# Editing an antibody Fv against nitrogen regulatory protein P-II

The binder covers a largely helical surface of bacterial nitrogen regulatory protein P-II, where hydrophobic side chains lie among charged and polar ones. Structures and binding changes here are all computed predictions, not measurements.

Target: MYLLIAVINNEQVLEDLVTGWIDMGITEATVAETTDLLQLISNNIPIFAGFRTMTTGGSTHNKTIFTAVEDKELLEKATGFIQSLFRQTGKPSQGFYFVVPLVDKGALGLEAL

Starting Fv: VH: EVQLLESGGGLVQPGGSLRLSCAASGFTISDNSMSWVRQAPGKGLEWVSAISLIGDKTYYADSVKGRFTISRDNSKNTLYLQMNSLRAEDTAVYYCAKGFFFLGYWGQGTLVTVSS VL: DIQMTQSPSSLSASVGDRVTITCRASQSVNGFLNWYQQKPGKAPKLLIYAASLLQSGVPSRFSGSGSGTDFTLTISSLQPEDFATYYCQQSTIRSPITFGQGTKVEIK

In silico complex, binder last:
Amino acid sequence: MYLLIAVINNEQVLEDLVTGWIDMGITEATVAETTDLLQLISNNIPIFAGFRTMTTGGSTHNKTIFTAVEDKELLEKATGFIQSLFRQTGKPSQGFYFVVPLVDKGALGLEAL
Amino acid sequence: EVQLLESGGGLVQPGGSLRLSCAASGFTISDNSMSWVRQAPGKGLEWVSAISLIGDKTYYADSVKGRFTISRDNSKNTLYLQMNSLRAEDTAVYYCAKGFFFLGYWGQGTLVTVSS
Amino acid sequence: DIQMTQSPSSLSASVGDRVTITCRASQSVNGFLNWYQQKPGKAPKLLIYAASLLQSGVPSRFSGSGSGTDFTLTISSLQPEDFATYYCQQSTIRSPITFGQGTKVEIK
């Protein structure tokens, strides 16, 4: 069981990513608004504002997606899909992802999702 | 269990209009992308239209663009295909399917016949 | 548009035979290729998604492989219930969804 964390700087690619993952049966992802370190520096120190353009293509923030993936084969297809989507943009520095072994997870509330 | 049930097919004259419905159960239609795929008698599969999960973006095959409109009613958990300016080549079994990149679940189809 | 060409258009095989169906895309689809089975008078059924992942409930005698432009569906030991037409389908971001023309598998 794995935790996949994807940091996505491109809103259009995010929509396509979520669409493909839901089709694959990855339906329990969580999305958060995030800011990377270099983006934080360029937002707060005007002489570094050009870094924001280089790192995000002009976007002021990014999105981070968290999802548990139960098996390795599905994980490899999920990450392959991310890589294929970003290759098609032709742009560098559009995001990154981490894969972490997941020891345990639990649903909170009346029934699991 | 995921189930899709198409309805609204029938015989219609060229130039006429018809609205297909696809009732979904076992999942929430607003949380998923949905597609229409058709199959002319004795022919292969042809993708017709899709509606994206996000932003309700709609997509159409060139053969139907401007004549067909995909939509959904989330309160009824139902997908629609409004077909206008129908032609003989639109005669087919129309399937609704759950998905956009992967069509994992299909209905049984509804026959649309555009009279010759 | 990305054109999908299946080969062969039809084949006849005996129960127990290994059957291979190929699908070729006019442009790279990077493994975003699916395989469907359709029996006469029935809706299509997804067999393989993302080139090589088996859909739930599909027998393990079905397998998919390939990348880029060239893909294969293999049935390792053909069974009587595998008499059907098989379609490949691509769904890249930059192209409308397209299906191959189909491959009819007939049991001798």

Numbering is sequential along each chain. VH and VL mark binder residues, and the residues they contact belong to the target. Initially, VH covers the target from Gln12 to Met24 and reaches Phe81, while VL lies mainly along Glu73 to Gln88.

## Trial 1: VH Ile54Val, VL Asn30Asp

VH Ile54 packs against Glu15 and Val18, and VL Asn30 against Ser84. Following these edits, the target is predicted to be bound better than by the starting design, and both are kept. VH Val54 only grazes Glu15, but VL Asp30 hydrogen-bonds to Ser84 and forms a salt bridge with Arg87. That charge pairing is the likelier source of the gain.

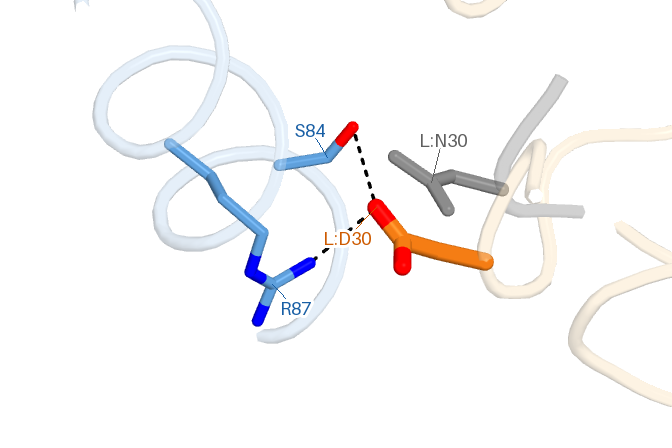
VL Asn30Asp beside target Ser84 and Arg87, with the old side chain gray, the new one orange and target residues blue. Each close-up shows one of several predicted models, with close polar atoms joined by dashes; the discussion ignores those that don't recur across predictions.

## Trial 2: VH Phe101Thr, VL Ile93Thr

VH Phe101 rests on Asp16, Thr19, Gly20 and Phe81, with a backbone hydrogen bond to Asp23. VL Ile93 brushes Gln88. The change hurts predicted binding and is dropped. VL Thr93 reaches Asp16, while VH Thr101 loses Asp16 and Thr19, probably because it is too small to replace the ring.

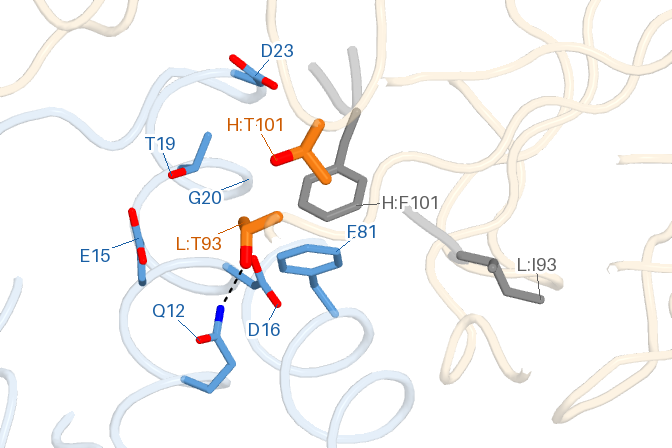
VH Phe101Thr and VL Ile93Thr near target Asp16, Thr19, Gly20, Asp23 and Phe81.

## Trial 3: VL Thr92Tyr, VL Ile97Gln

In CDR-L3, VL Thr92 skims Gln88 and VL Ile97 has no lasting contact. With both edits, modelled binding is up on the running best, and they carry forward. VL Tyr92 packs against Gln88, plausibly helped by its broad ring. VL Gln97 stays off the target, and VL Leu54 gains a backbone hydrogen bond to Lys77.

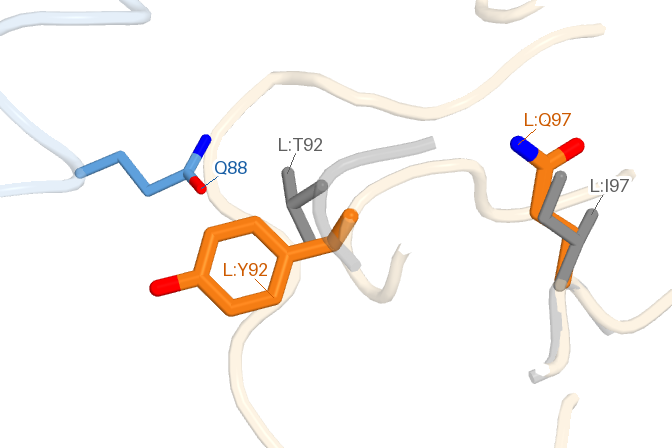
VL Thr92Tyr and Ile97Gln with target Gln88, the old binder laid onto the new pose.

## Trial 4: VH Leu53Val, VL Leu53Phe, VL Ile93Ser

VH Leu53 grazes Ile22, VL Leu53 leans on Lys77, and VL Ile93 makes no steady contact. After these edits, the target is expected to be bound better than by the running best, so all three stay. VH Val53 settles against Ile22 and VL Phe53 covers Glu76 and Lys77, though VL Leu54 loses its hydrogen bond. VL Ser93 holds no contact, so closer packing at the other two sites may explain the gain.

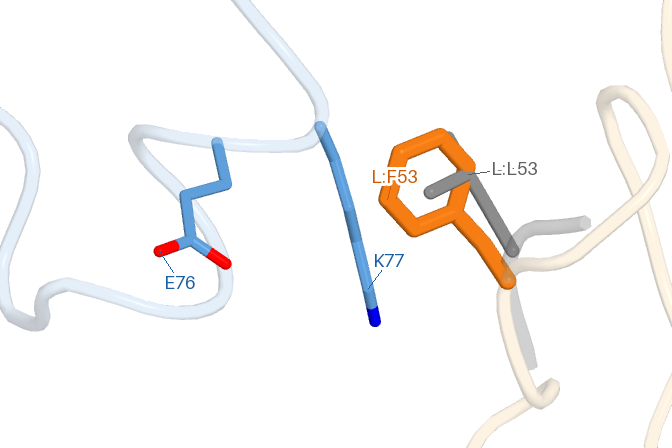
VL Leu53Phe beside target Glu76 and Lys77.

## Trial 5: VH Phe101Val, VL Phe53Tyr

VH Phe101 contacts Asp16, Thr19, Asp23 and Phe81, while VL Phe53 lies on Glu76 and Lys77. The change badly hurts predicted binding and is discarded. The variant has no reliable pose from which to read contacts. Trial 2 makes the lost VH ring the main suspect.

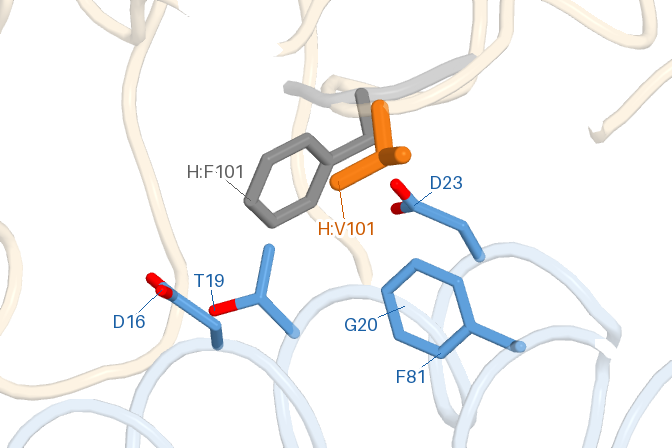
VH Phe101Val with target Asp16, Thr19, Gly20, Asp23 and Phe81.

## Trial 6: VL Tyr49Arg, VL Leu54Arg

Framework residue VL Tyr49 packs on Met24 and Lys77 and hydrogen-bonds to the latter, which VL Leu54 just reaches. With two arginines, computed binding is down, and the running best stands. VL Arg49 loses Met24 and puts positive charge close to Lys77, suggesting repulsion. VL Arg54 remains peripheral, and VL Phe53 slips off Glu76.

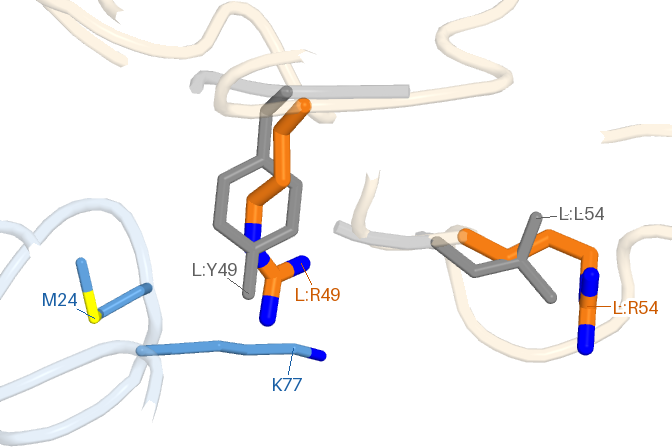
VL Tyr49Arg and Leu54Arg near target Met24 and Lys77.

## Trial 7: VH Ser33Asn, VL Phe53Tyr

VH Ser33 lightly touches Thr19 and Asp23, and VL Phe53 covers Glu76 and Lys77. Following these edits, the target is predicted to be bound about as well as by the running best, which is retained. VH Asn33 hydrogen-bonds to Asp23 and the Thr19 backbone, while VL Tyr53 loses Glu76. These effects may cancel, or the new bonds may merely replace bonds to water.

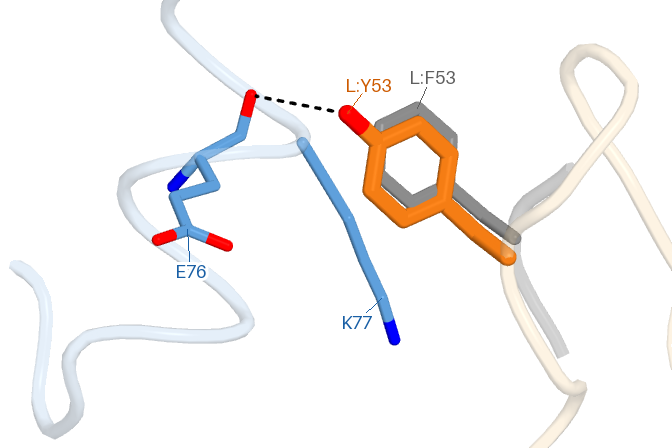
VL Phe53Tyr beside target Glu76 and Lys77.

## Trial 8: VL Tyr49Gly

VL Tyr49 sits against Met24 and hydrogen-bonds to Lys77. The edit helps predicted binding and is adopted. VL Gly49 hardly meets Lys77, but VH Phe102 now packs on that lysine and leaves Gly20. Removing the tyrosine apparently makes room for a neighbouring ring, something the long arginine of trial 6 would not do.

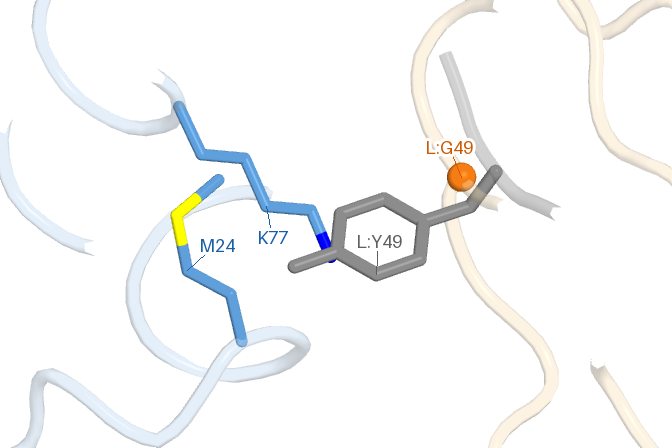
VL Tyr49Gly near target Met24 and Lys77.

## Trial 9: VL Tyr92Arg

VL Tyr92 packs on Gln88 and makes a backbone hydrogen bond with it. With arginine here, modelled binding is far down, and tyrosine stays. VL Arg92 still packs on Gln88 but lacks the bond. VL Asp30 also loses Ser84, and VL Arg94 its hydrogen bond to Gln88, so tyrosine probably helps position its neighbours.

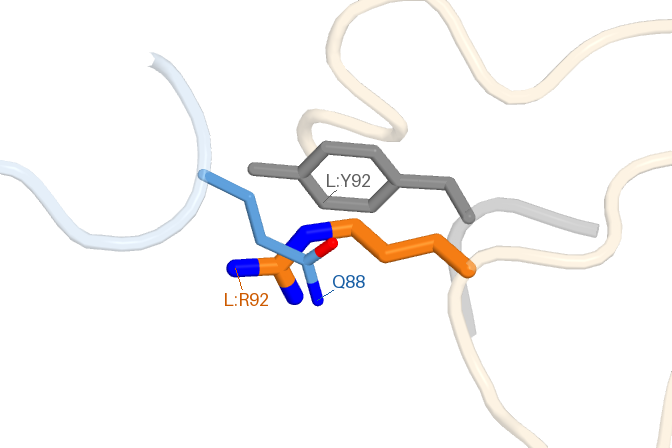
VL Tyr92Arg beside target Gln88.

## Trial 10: VH Phe102Ser

VH Phe102 packs against Asp23, Met24, Lys77 and Phe81, with a backbone hydrogen bond to Asp23. After this edit, the target is expected to be bound worse than by the running best, so it is dropped. VH Ser102 keeps only a glancing contact with Asp23. A small polar group presumably cannot fill this largely hydrophobic space between the helices.

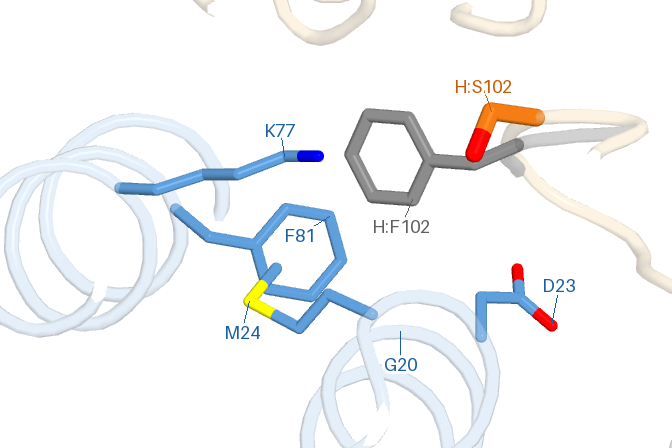
VH Phe102Ser among target Gly20, Asp23, Met24, Lys77 and Phe81.

## Trial 11: VL Phe32Val, VL Phe53Leu

VL Phe32 covers Phe81, Ser84 and Leu85, and VL Phe53 covers Glu76 and Lys77. The change sharply hurts predicted binding and is not kept. VL Val32 retains only Phe81, VL Leu53 trades Glu76 for Leu74, and VH Phe102 leaves Lys77. Smaller side chains seem to cover this helix poorly, though neither edit is tested alone.

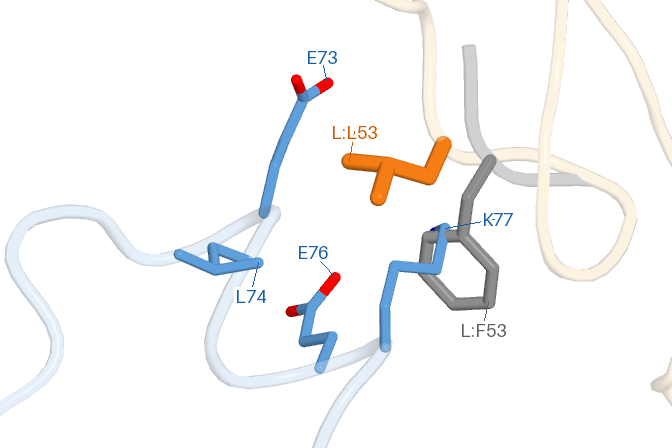
VL Phe53Leu near target Glu73, Leu74, Glu76 and Lys77.

## Trial 12: VH Val54Ile, VH Phe101Tyr, VL Asp30Asn

VH Val54 now packs on Glu15 and Val18, VH Phe101 spans Asp16, Thr19 and Phe81, and VL Asp30 engages Ser84 and Arg87. With all three edits, computed binding is far down, and the running best stands. VH Ile54 and VH Tyr101 preserve the packing, and the tyrosine adds a hydrogen bond to Asp16. Neutral VL Asn30 loses both the hydrogen bond and the salt bridge, the likeliest cause.

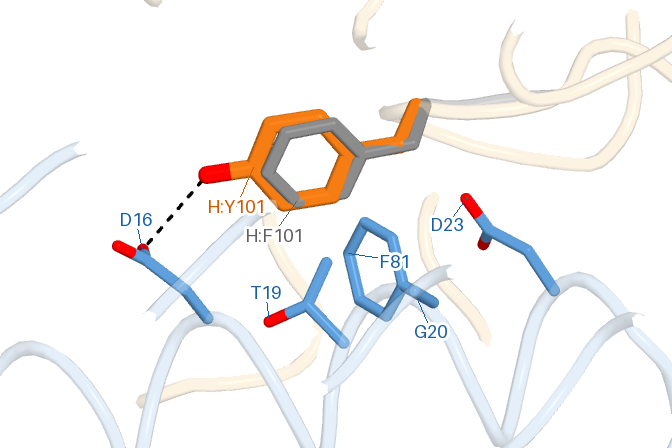
VH Phe101Tyr among target Asp16, Thr19, Gly20, Asp23 and Phe81.

## Trial 13: VH Gly99Ile, VL Phe53Tyr, VL Arg94His

VH Gly99 skims Asp23, and VL Phe53 rests on Glu76 and Lys77. VL Arg94 forms a salt bridge with Asp16 and a hydrogen bond with Gln88. Following these edits, the target is predicted to be bound far worse than by the running best, and none is kept. No dependable pose emerges, so contacts cannot explain this. Trial 7 tolerates VL Tyr53, which points toward crowding in CDR-H3 or the loss of the arginine.

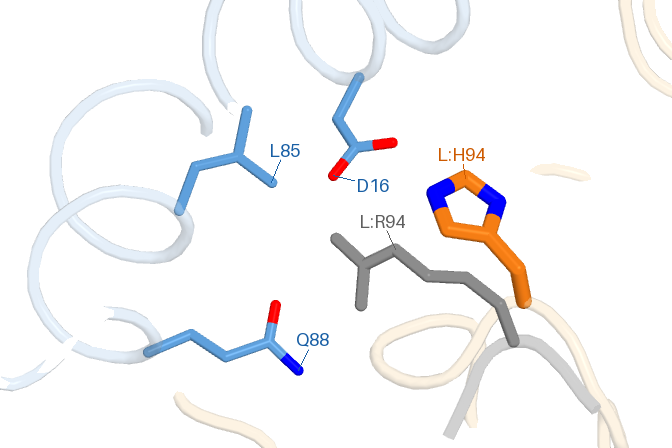
VL Arg94His with target Asp16, Leu85 and Gln88, the variant laid onto the earlier design's pose.

## Trial 14: VH Asp31Gly, VH Phe102Tyr

VH Asp31 brushes Ile22, while VH Phe102 contacts Asp23, Met24, Lys77 and Phe81. The change hurts predicted binding and is dropped. Both replacements keep the old contacts, leaving the result unexplained. A buried hydroxyl or a looser CDR-H1 could be responsible.

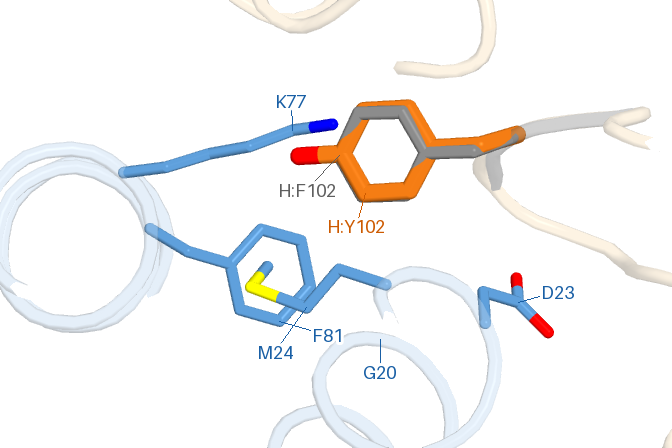
VH Phe102Tyr among target Gly20, Asp23, Met24, Lys77 and Phe81.

## Trial 15: VL Asp30Thr, VL Arg94Leu

VL Asp30 pairs with Arg87 and VL Arg94 with Asp16, and they hydrogen-bond to Ser84 and Gln88 respectively. With both edits, modelled binding is far down, and neither is kept. Neither replacement holds a contact, and VL Tyr92 loses its bond to Gln88. Removing both salt bridges probably loosens this end of the interface.

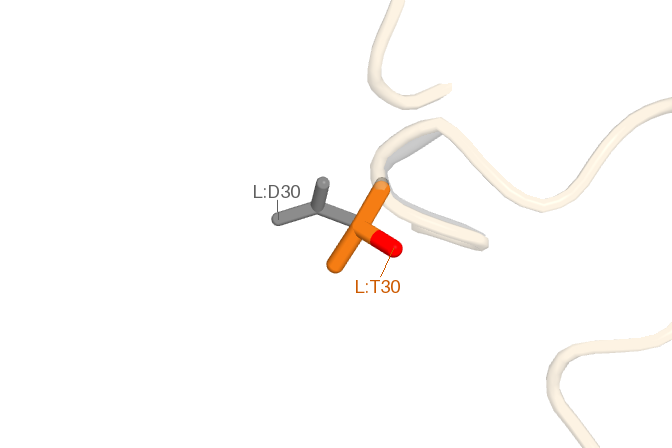
VL Asp30Thr, with the old binder laid onto the new pose and no target residue close enough to draw.

## The resulting design

The overall best comes from trial 8 and is predicted to bind far better than the start, with a confidently modelled interface. It carries VH Leu53Val and Ile54Val, plus VL Asn30Asp, Tyr49Gly, Leu53Phe, Thr92Tyr, Ile93Ser and Ile97Gln.

Final Fv: VH: EVQLLESGGGLVQPGGSLRLSCAASGFTISDNSMSWVRQAPGKGLEWVSAISVVGDKTYYADSVKGRFTISRDNSKNTLYLQMNSLRAEDTAVYYCAKGFFFLGYWGQGTLVTVSS VL: DIQMTQSPSSLSASVGDRVTITCRASQSVDGFLNWYQQKPGKAPKLLIGAASFLQSGVPSRFSGSGSGTDFTLTISSLQPEDFATYYCQQSYSRSPQTFGQGTKVEIK

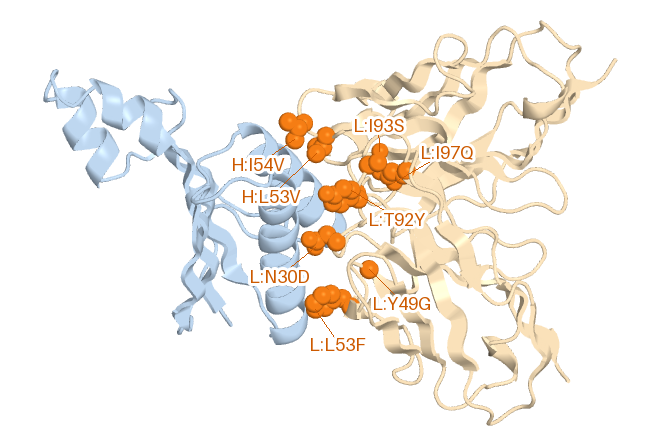
The whole final complex, with the target pale blue, the binder pale orange and side chains that differ from the start as orange spheres.

## What this target wants from a binder

The predictions favor an aromatic centre. VH Phe100, Phe101 and Phe102 make backbone hydrogen bonds to target Asp23 and together cover Thr19, Met24, Lys77 and Phe81. Glycine at VL 49 appears to give them room.

Around this centre, they favor rings at VL 32, 53 and 92, against target Phe81, Lys77 and Gln88 respectively. Small hydrophobic residues at VH 53 and 54 sit against Ile22 and Val18. Complementary charges complete the interface, with VL Asp30 facing Arg87 and VL Arg94 facing Asp16.

The predictions disfavor shrinking the central rings, neutralizing the salt bridges, placing positive charge beside target Lys77 and putting arginine at VL 92. Only VL Tyr49Gly, VL Tyr92Arg and VH Phe102Ser are tested alone, so the other preferences are less certain.